# Reading the interface between a minibinder and a DUF5626 family protein

The starting design was a helical minibinder of 86 residues that lay with its first and third helices against the target, a DUF5626 family protein. All structures and binding outcomes here were computed, and none was checked by experiment.

Target sequence: MNYTTGSTMYLPYGSYTRKVTGTSIAVSMGFTAKTYVSKNTANTKITSATNPWGQAWLGSLDTPTLSRPSKKSAKVTSQFTNNVASTTVWVKGTIVENHKLVTTYFL

Starting design: KKYPLVSKRMFRMMRRRLREFMEENYRYYKRKGGKALKIVDRLYKAYKHLDKAMDKAKSEETETNLAQIGIGLKAALKKVIEEDEQ

A model of the two together, with the target as the first chain:
Amino acid sequence: MNYTTGSTMYLPYGSYTRKVTGTSIAVSMGFTAKTYVSKNTANTKITSATNPWGQAWLGSLDTPTLSRPSKKSAKVTSQFTNNVASTTVWVKGTIVENHKLVTTYFL
Amino acid sequence: KKYPLVSKRMFRMMRRRLREFMEENYRYYKRKGGKALKIVDRLYKAYKHLDKAMDKAKSEETETNLAQIGIGLKAALKKVIEEDEQ
């Protein structure tokens, strides 16, 4: 799948709040993730995803919707529509390697 | 529908982001090959012509119209990619 890898953030042990955002030519989208990182990697997870938001230029977005593809990932999705296009847009945060919150998006 | 004009700063940012999207996917398909390469190549060539037109734009109205076309071109390539990966 062709998507853009955005930021990678280091996650210390414990709980933290992080913003997950992506930006393309006509869409910016994001949400707030709370993360918990444990030395027992099976317990490392995104504990919540909240505050979905989106902004569009030369078009509009429907209400952004949060989802949880796994305990270590969270995703905001919307539909972008304008005079020439209608397409699904999304931003996802995923914990990998226990200490990295990786943002990916297809906007 | 009529949308607000983009500022010159916004137009430059949109051009840069369109270039990044088109170039990355073109390079990917040139390496990968496959059924979608021909249509991706055609869309990339269309992008190159659009970008030359953007370089010549003299007004915010023209810039805004060209940016709208750029959004459509990106969406077309995005759809091709999505279909190819199913």

On binder helix 1, Met10 and Met14 rested against the target's Trp57, while Met14, Arg17 and Leu18 gathered around the target's Ile25. On helix 3, Ile71 sat among target residues Ile25, Ala26, Leu58 and Phe80, and Lys74 and Lys78 hydrogen-bonded to the target's backbone. The binder's N-terminal loop covered the target's Leu58.

Each trial was compared with the working design, meaning the best design up to that point. Substitutions always refer to the binder, as do residues not identified as the target's.

## Helix 3 and its neighbors

In trial 1, the predicted outcome of M14Q/K74M was a loss of binding. Met14 had lain against the target's Ile25 and Trp57, and Lys74 had bonded to the backbone of the target's Leu107. The variant could not be placed reliably, so its contacts were unknown. A polar glutamine may have suited the greasy patch poorly, and methionine lacks lysine's hydrogen-bond donor.

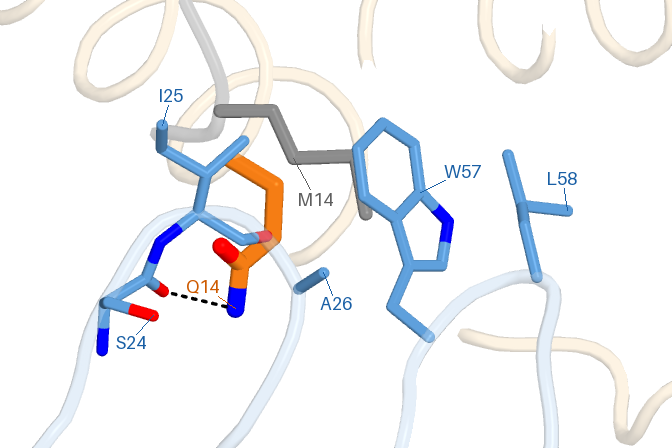
M14Q beside target Ile25, Trp57 and Leu58, with the old side chain in gray, the new one in orange and the target's residues in blue. In every panel, a dashed line is a polar contact in that particular model; some don't hold up in repeat predictions, and the text doesn't count them.

When K1Y/A67V/I81M was introduced in trial 2, the computed verdict was impaired binding. Previously, the backbone of Lys1 had bonded to the target's Asn83, Ala67 had grazed its Leu58, and Ile81 had leaned on its Asn2. No dependable arrangement emerged for the variant, leaving the cause open.

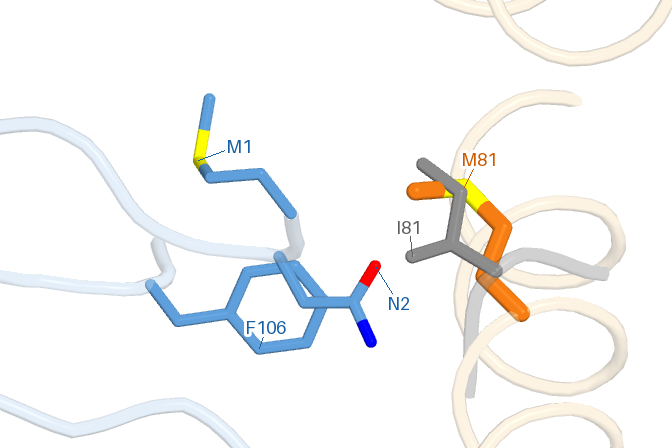
I81M near target Met1, Asn2 and Phe106.

Trial 3, E60L/Q68N/K74H, registered as roughly level in predicted affinity. Position 60 had no lasting target contact in either form. Asn68 traded glutamine's contact with the target's Val84 for a hydrogen bond to its Asn82, and His74 reproduced the lysine's contacts. Elsewhere, Phe21 left the target's Phe106, and Lys78 let go of its Thr87 and Thr88. Gains and losses may have cancelled, and the starting design was retained.

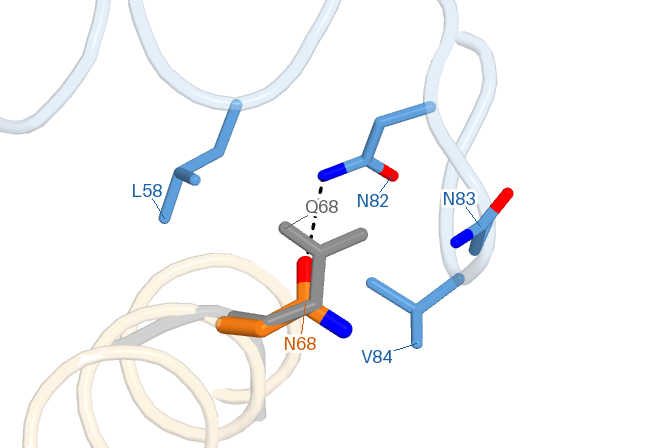
Q68N among target Leu58, Asn82, Asn83 and Val84.

In the modelled complex of trial 4, the K74H/A75L variant bound far more favorably than the working design. Ala75 had only brushed the target's Ala85, whereas Leu75 reached its Phe80 and Thr87. His74 kept the backbone bond to the target's Leu107 and now also nestled against that residue. Met13 met the target's Trp57, Arg17 bonded to its Ser28, and Lys78 exchanged a bond to the target's Phe106 backbone for one to its Thr87.

Leucine plausibly filled a hydrophobic space that alanine had left empty, although neither substitution was tested alone. Both were carried into the new working design.

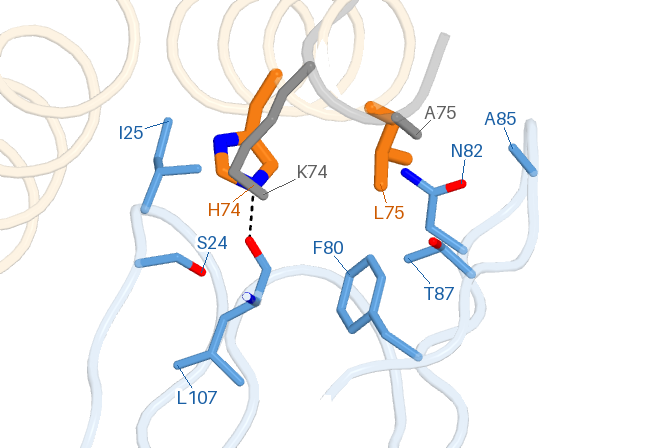
K74H/A75L with target Ile25, Phe80, Thr87 and Leu107.

## Around the target's Ile25, Phe80 and C-terminus

Swapping in R17L/K78L/E82N for trial 5 gave a binder predicted to be weaker. Leu17 still touched the target's Ile25 but lost arginine's hydrogen bonds to its Ser24 and Ser28. Leu78 likewise gave up the bonds to the target's Thr87 and Thr88, while Asn82 stayed against its Phe106. The binder shifted, suggesting that the long, basic side chains had helped to position it.

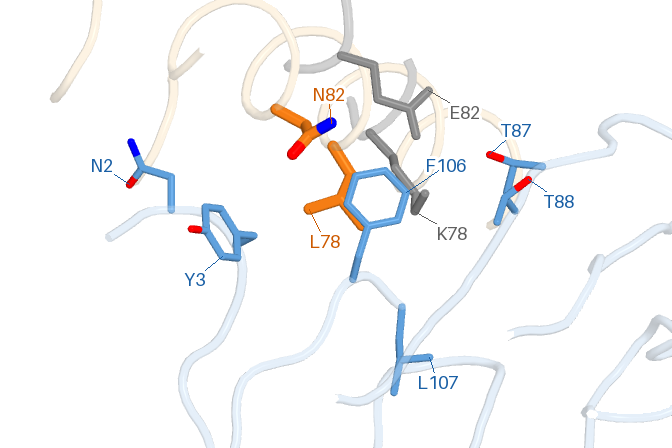
K78L/E82N near target Thr87, Thr88, Phe106 and Leu107.

The computed result of N25E/H74Y in trial 6 was a large loss of binding. Asn25 had skimmed the target's Asn2, and Glu25 found no stable partner. Tyr74 lay against the target's Ser24 and Ile25 but lost histidine's hold on its Leu107. Lysine and histidine had both bonded to the backbone there, and the larger ring may have been unable to place a donor suitably.

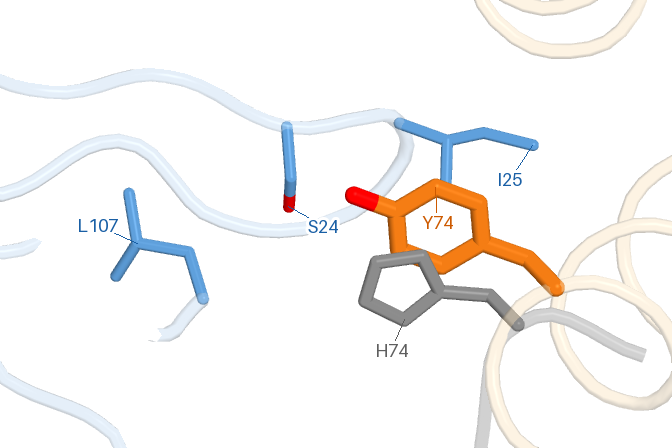
H74Y beside target Ser24, Ile25 and Leu107.

With M14L/Q68R/E82S introduced in trial 7, the prediction was severe impairment. Met14 had touched the target's Ile25 and Trp57, Gln68 its Leu58, and Glu82 its Phe106. Changing shape or charge at such scattered sites may have disturbed the fit, but the variant had no trustworthy placement to show how.

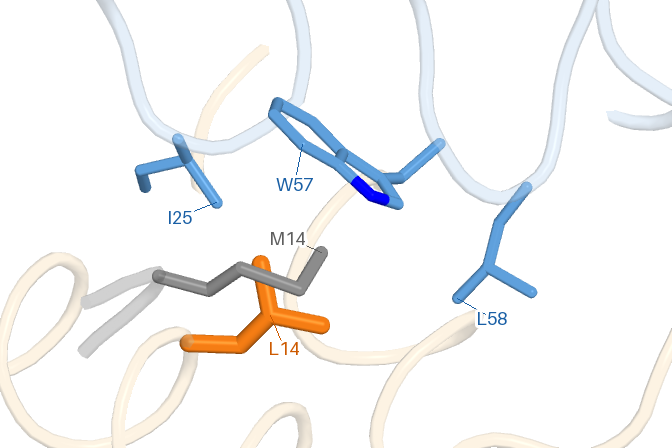
M14L with target Ile25, Trp57 and Leu58.

Trial 8, I71M/L75K, sent predicted affinity sharply down. Ile71 and Leu75 had together covered the hydrophobic surface around the target's Phe80, and the variant's position on the target was uncertain. Burying a charge is generally costly, which made Lys75 a reasonable suspect, though replacing branched isoleucine with flexible methionine could also have hurt.

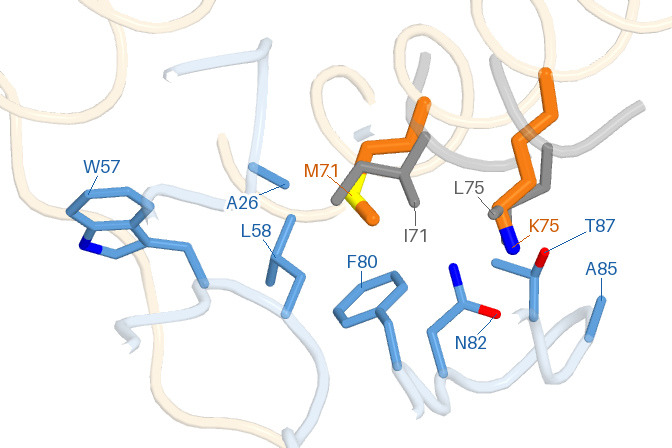
I71M/L75K among target Ala26, Leu58, Phe80 and Thr87.

In the calculations for trial 9, I81M/E82Y bound much less favorably than the working design. Ile81 and Glu82 had both pressed against the target's Phe106, but their replacements merely grazed its N-terminus. Phe21 also lost that target ring, and Lys78 lost the target's Thr87. The new side chains apparently fitted this corner poorly, even though tyrosine offered more surface.

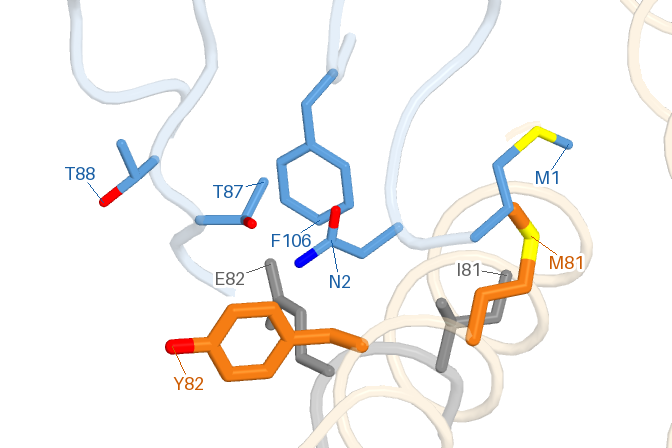
I81M/E82Y near target Met1, Asn2, Thr87 and Phe106.

## The binder's N-terminal loop and the two contact helices

Putting in K1F/F21L for trial 10 left a binder expected to be far weaker. Phe21 had rested on the target's Phe106, which a shorter leucine might not reach. Lys1 had bonded to the target's Asn83 through its backbone, so that contact gave no clear reason for a side-chain preference. No reliable model of the bound variant was available to settle either point.

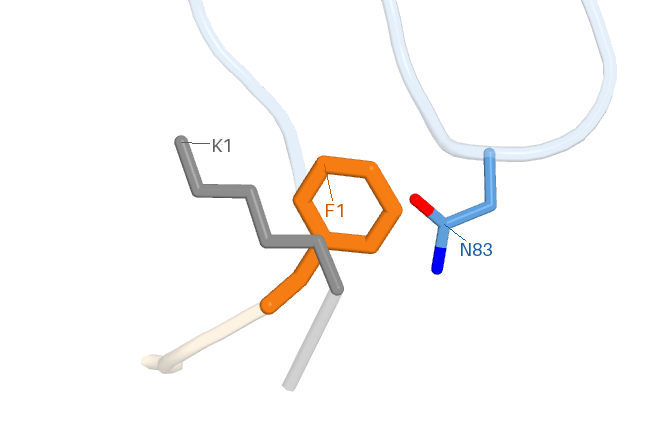
K1F beside target Asn83, with the variant laid onto the earlier design's pose.

For M14L/K78L in trial 11, the modelled outcome was a large loss of binding. Leu14 preserved contact with the target's Ile25 and Trp57, and Leu78 with its Thr87, Phe106 and Leu107. However, the lysine's hydrogen bonds disappeared, and Arg17 lost packing against the target's Thr23 and Ser24. New bonds from Gln68 to the target's Asn82 did not rescue the variant. Leucine seemed able to mimic lysine's hydrocarbon stem but not its polar tip.

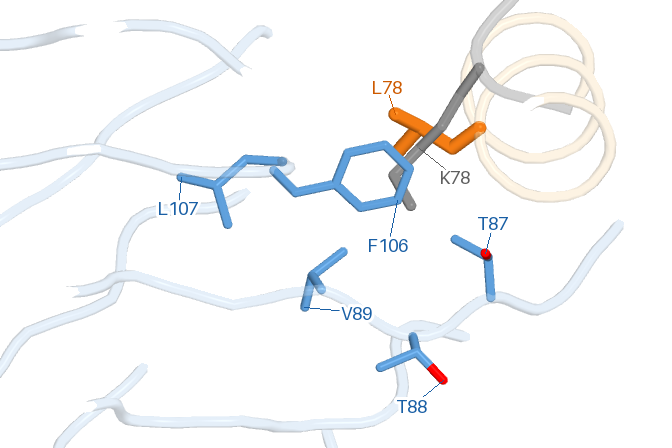
K78L with target Thr87, Thr88, Val89 and Phe106.

Once L18V/K78L was introduced in trial 12, the computed verdict was heavy impairment. Val18 still reached the target's Ile25, but Leu78 retained only its Phe106. The binder moved, and Met10 and Met13 came off the target's Trp57. This again suggested an anchoring role for Lys78, though the smaller valine may have contributed.

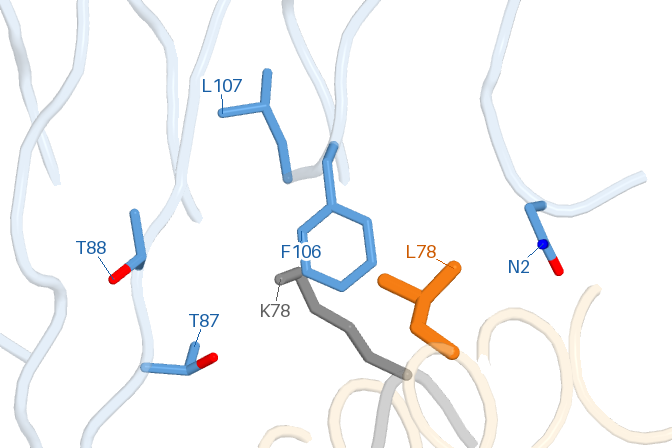
K78L near target Asn2, Thr87, Phe106 and Leu107.

Trial 13, Y3F/A67Y, showed a steep fall in predicted affinity. Phe3 kept tyrosine's contacts with the target's Leu58 and Gly59 and added its Asn82. Tyr67 settled on the target's Leu58, which alanine had hardly reached. Meanwhile, Met14 moved from the target's Ile25 to its Leu58, and Arg17 lost the target's Thr23. The added bulk may have favored one loop at the expense of the neighboring patch.

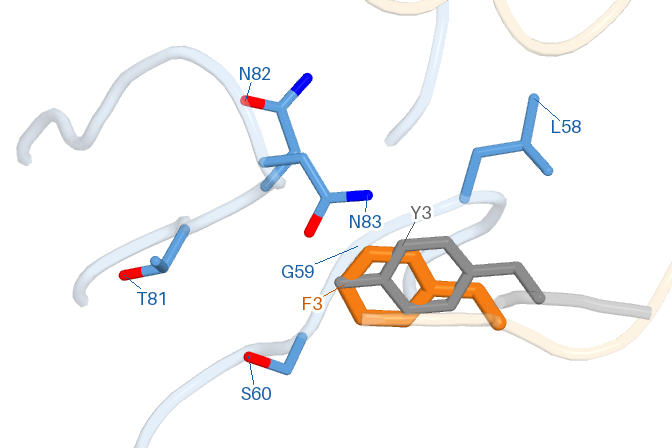
Y3F beside target Leu58, Gly59 and Asn82.

## The rim and the adjoining helix faces

As modelled in trial 14, the E20R/E85L variant bound more favorably than the working design. Glu20 had lacked a consistent partner, whereas Arg20 hydrogen-bonded to the target's Thr23, at both backbone and side chain, and to its Tyr105. Leu85 stayed on the target's Met1 but gave up a backbone bond to its Asn2. Arginine's reach and donor groups offered the likelier explanation, although its effect was not isolated. Both substitutions joined the working design.

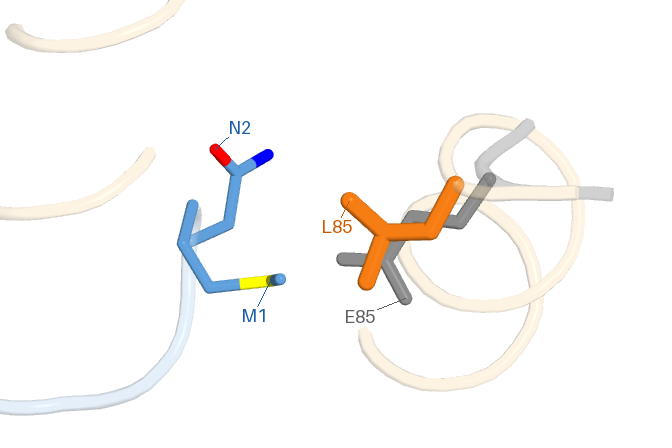
E85L with target Met1 and Asn2.

Swapping in H49N/E63M/Q68N for trial 15 produced a binder predicted to be stronger. Positions 49 and 63 had no persistent target contact before or after, and Asn68 lay on the target's Leu58 as glutamine had. Leu85 lost the target's Met1. These contacts did not explain the gain, but all three substitutions were carried forward.

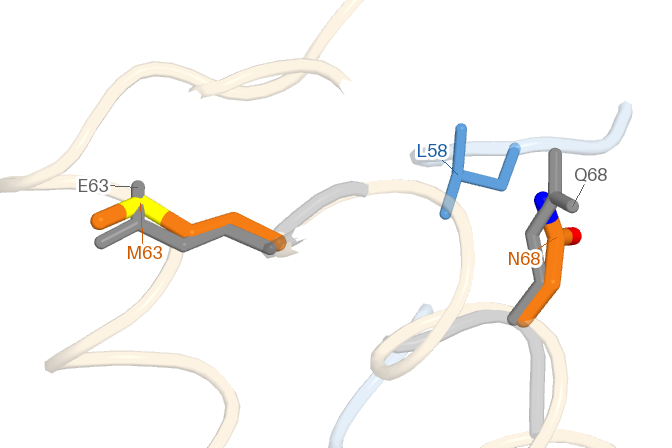
Q68N/E63M shown with target Leu58.

The predicted consequence of Y3L/M13F in trial 16 was a loss of binding. Leu3 kept the target's Leu58 but no longer covered its Gly59, and Phe13 failed to maintain methionine's contact with the target's Trp57. Arg17 also lost its bonds to the target's Ser24, Val27 and Ser28. Hydrophobic character alone seemed insufficient without a matching shape.

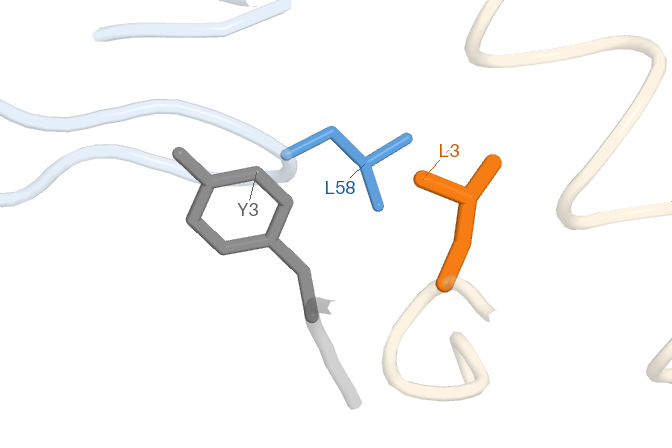
Y3L beside target Leu58, with the old binder laid onto the new pose.

When K1L/M14Q/L18K went in for trial 17, the calculations indicated greatly impaired binding. Lys1 had made its backbone bond to the target's Asn83, and Met14 and Leu18 had flanked the target's Ile25. The variant yielded no convincing bound structure. Placing an amide and a charge beside that nonpolar target side chain was a plausible cause.

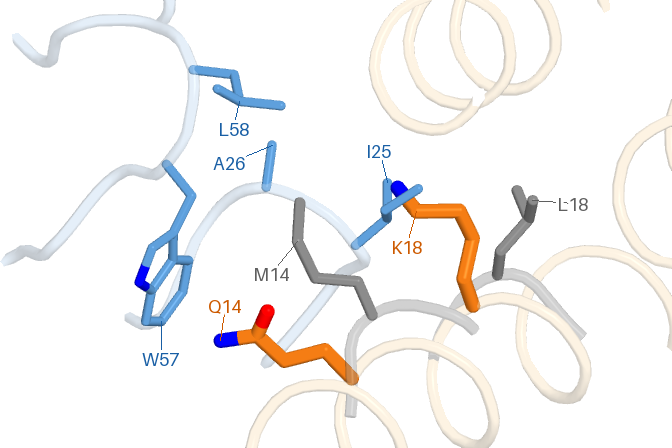
M14Q/L18K near target Ile25, Ala26 and Trp57, with the variant laid onto the earlier design's pose.

Trial 18, N68Y/K78G, came out far lower in predicted affinity. Tyr68 kept the target's Leu58, added its Asn82 and bonded to its Asn83. Gly78, having no side chain, lost the lysine's hydrogen bonds and nearly all its packing, and Arg17 and Arg20 lost bonds too. Glycine also tends to destabilize helices, so the costs at position 78 probably outweighed any benefit at 68.

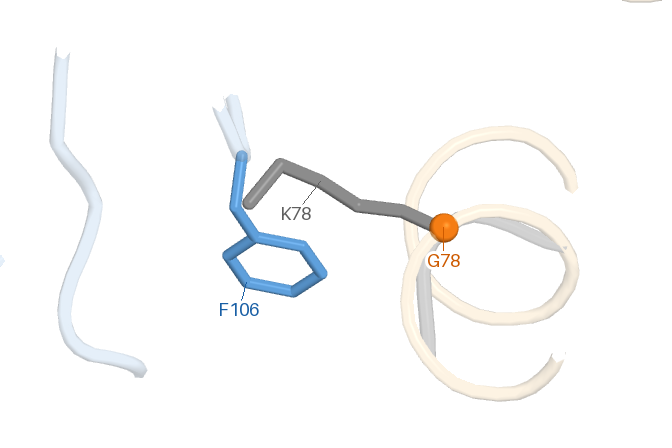
K78G beside target Phe106, with the old binder laid onto the new pose.

In the computed complex of trial 19, R20M/I81T bound less favorably than the working design. Met20 lost arginine's bonds to the target's Thr23, and Thr81 kept the target's Asn2 but not its Phe106, which Phe21 also left. This was consistent with a need for a donor at position 20, a larger nonpolar side chain at 81, or both.

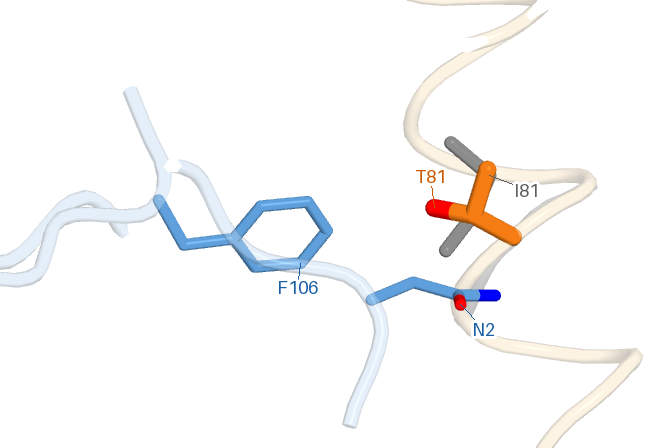
I81T with target Asn2 and Phe106.

## The interface as a whole

The best design was the one from trial 15, carrying E20R/H49N/E63M/Q68N/K74H/A75L/E85L. It was predicted to bind far better than the starting design, and its interface was modelled with confidence.

Final design: KKYPLVSKRMFRMMRRRLRRFMEENYRYYKRKGGKALKIVDRLYKAYKNLDKAMDKAKSEETMTNLANIGIGLHLALKKVIEEDLQ

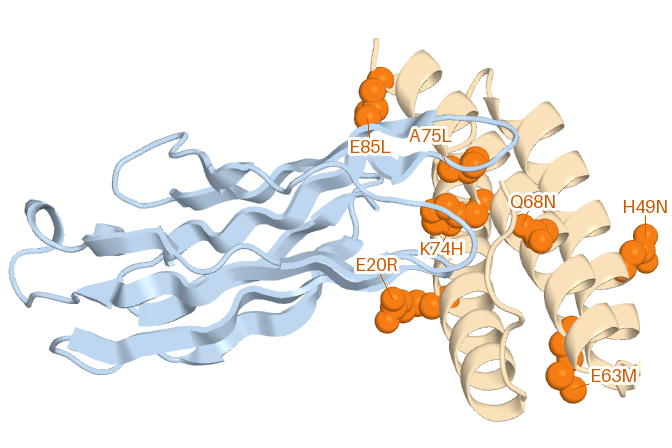
The whole final complex, with the target in pale blue, the binder in pale orange and side chains that differ from the start as orange spheres.

The predictions favored a hydrophobic center, with Ile71 and Leu75 against the target's Phe80, Met14 and Leu18 on its Ile25, and Met10 and Met13 on its Trp57. To either side, aromatic Tyr3 covered the target's Leu58 and Gly59, while Phe21, Ile81 and Glu82 surrounded its Phe106.

Around that center, they favored hydrogen-bond donors able to reach the target's backbone. Arg17 and Arg20 served the target stretch from Thr23 to Ser28, His74 held its Leu107, and Lys78 engaged its Thr87 and Thr88.

Because substitutions always came in groups, these preferences remained inferences. Taken together, the predictions argued against putting polar or charged side chains at positions 14, 18 and 75, removing the donors at 17, 20 and 78, or placing a bulky tyrosine at 67, 74 or 82. They favored adding contacts where the hydrophobic center and its polar anchors could both stay in place.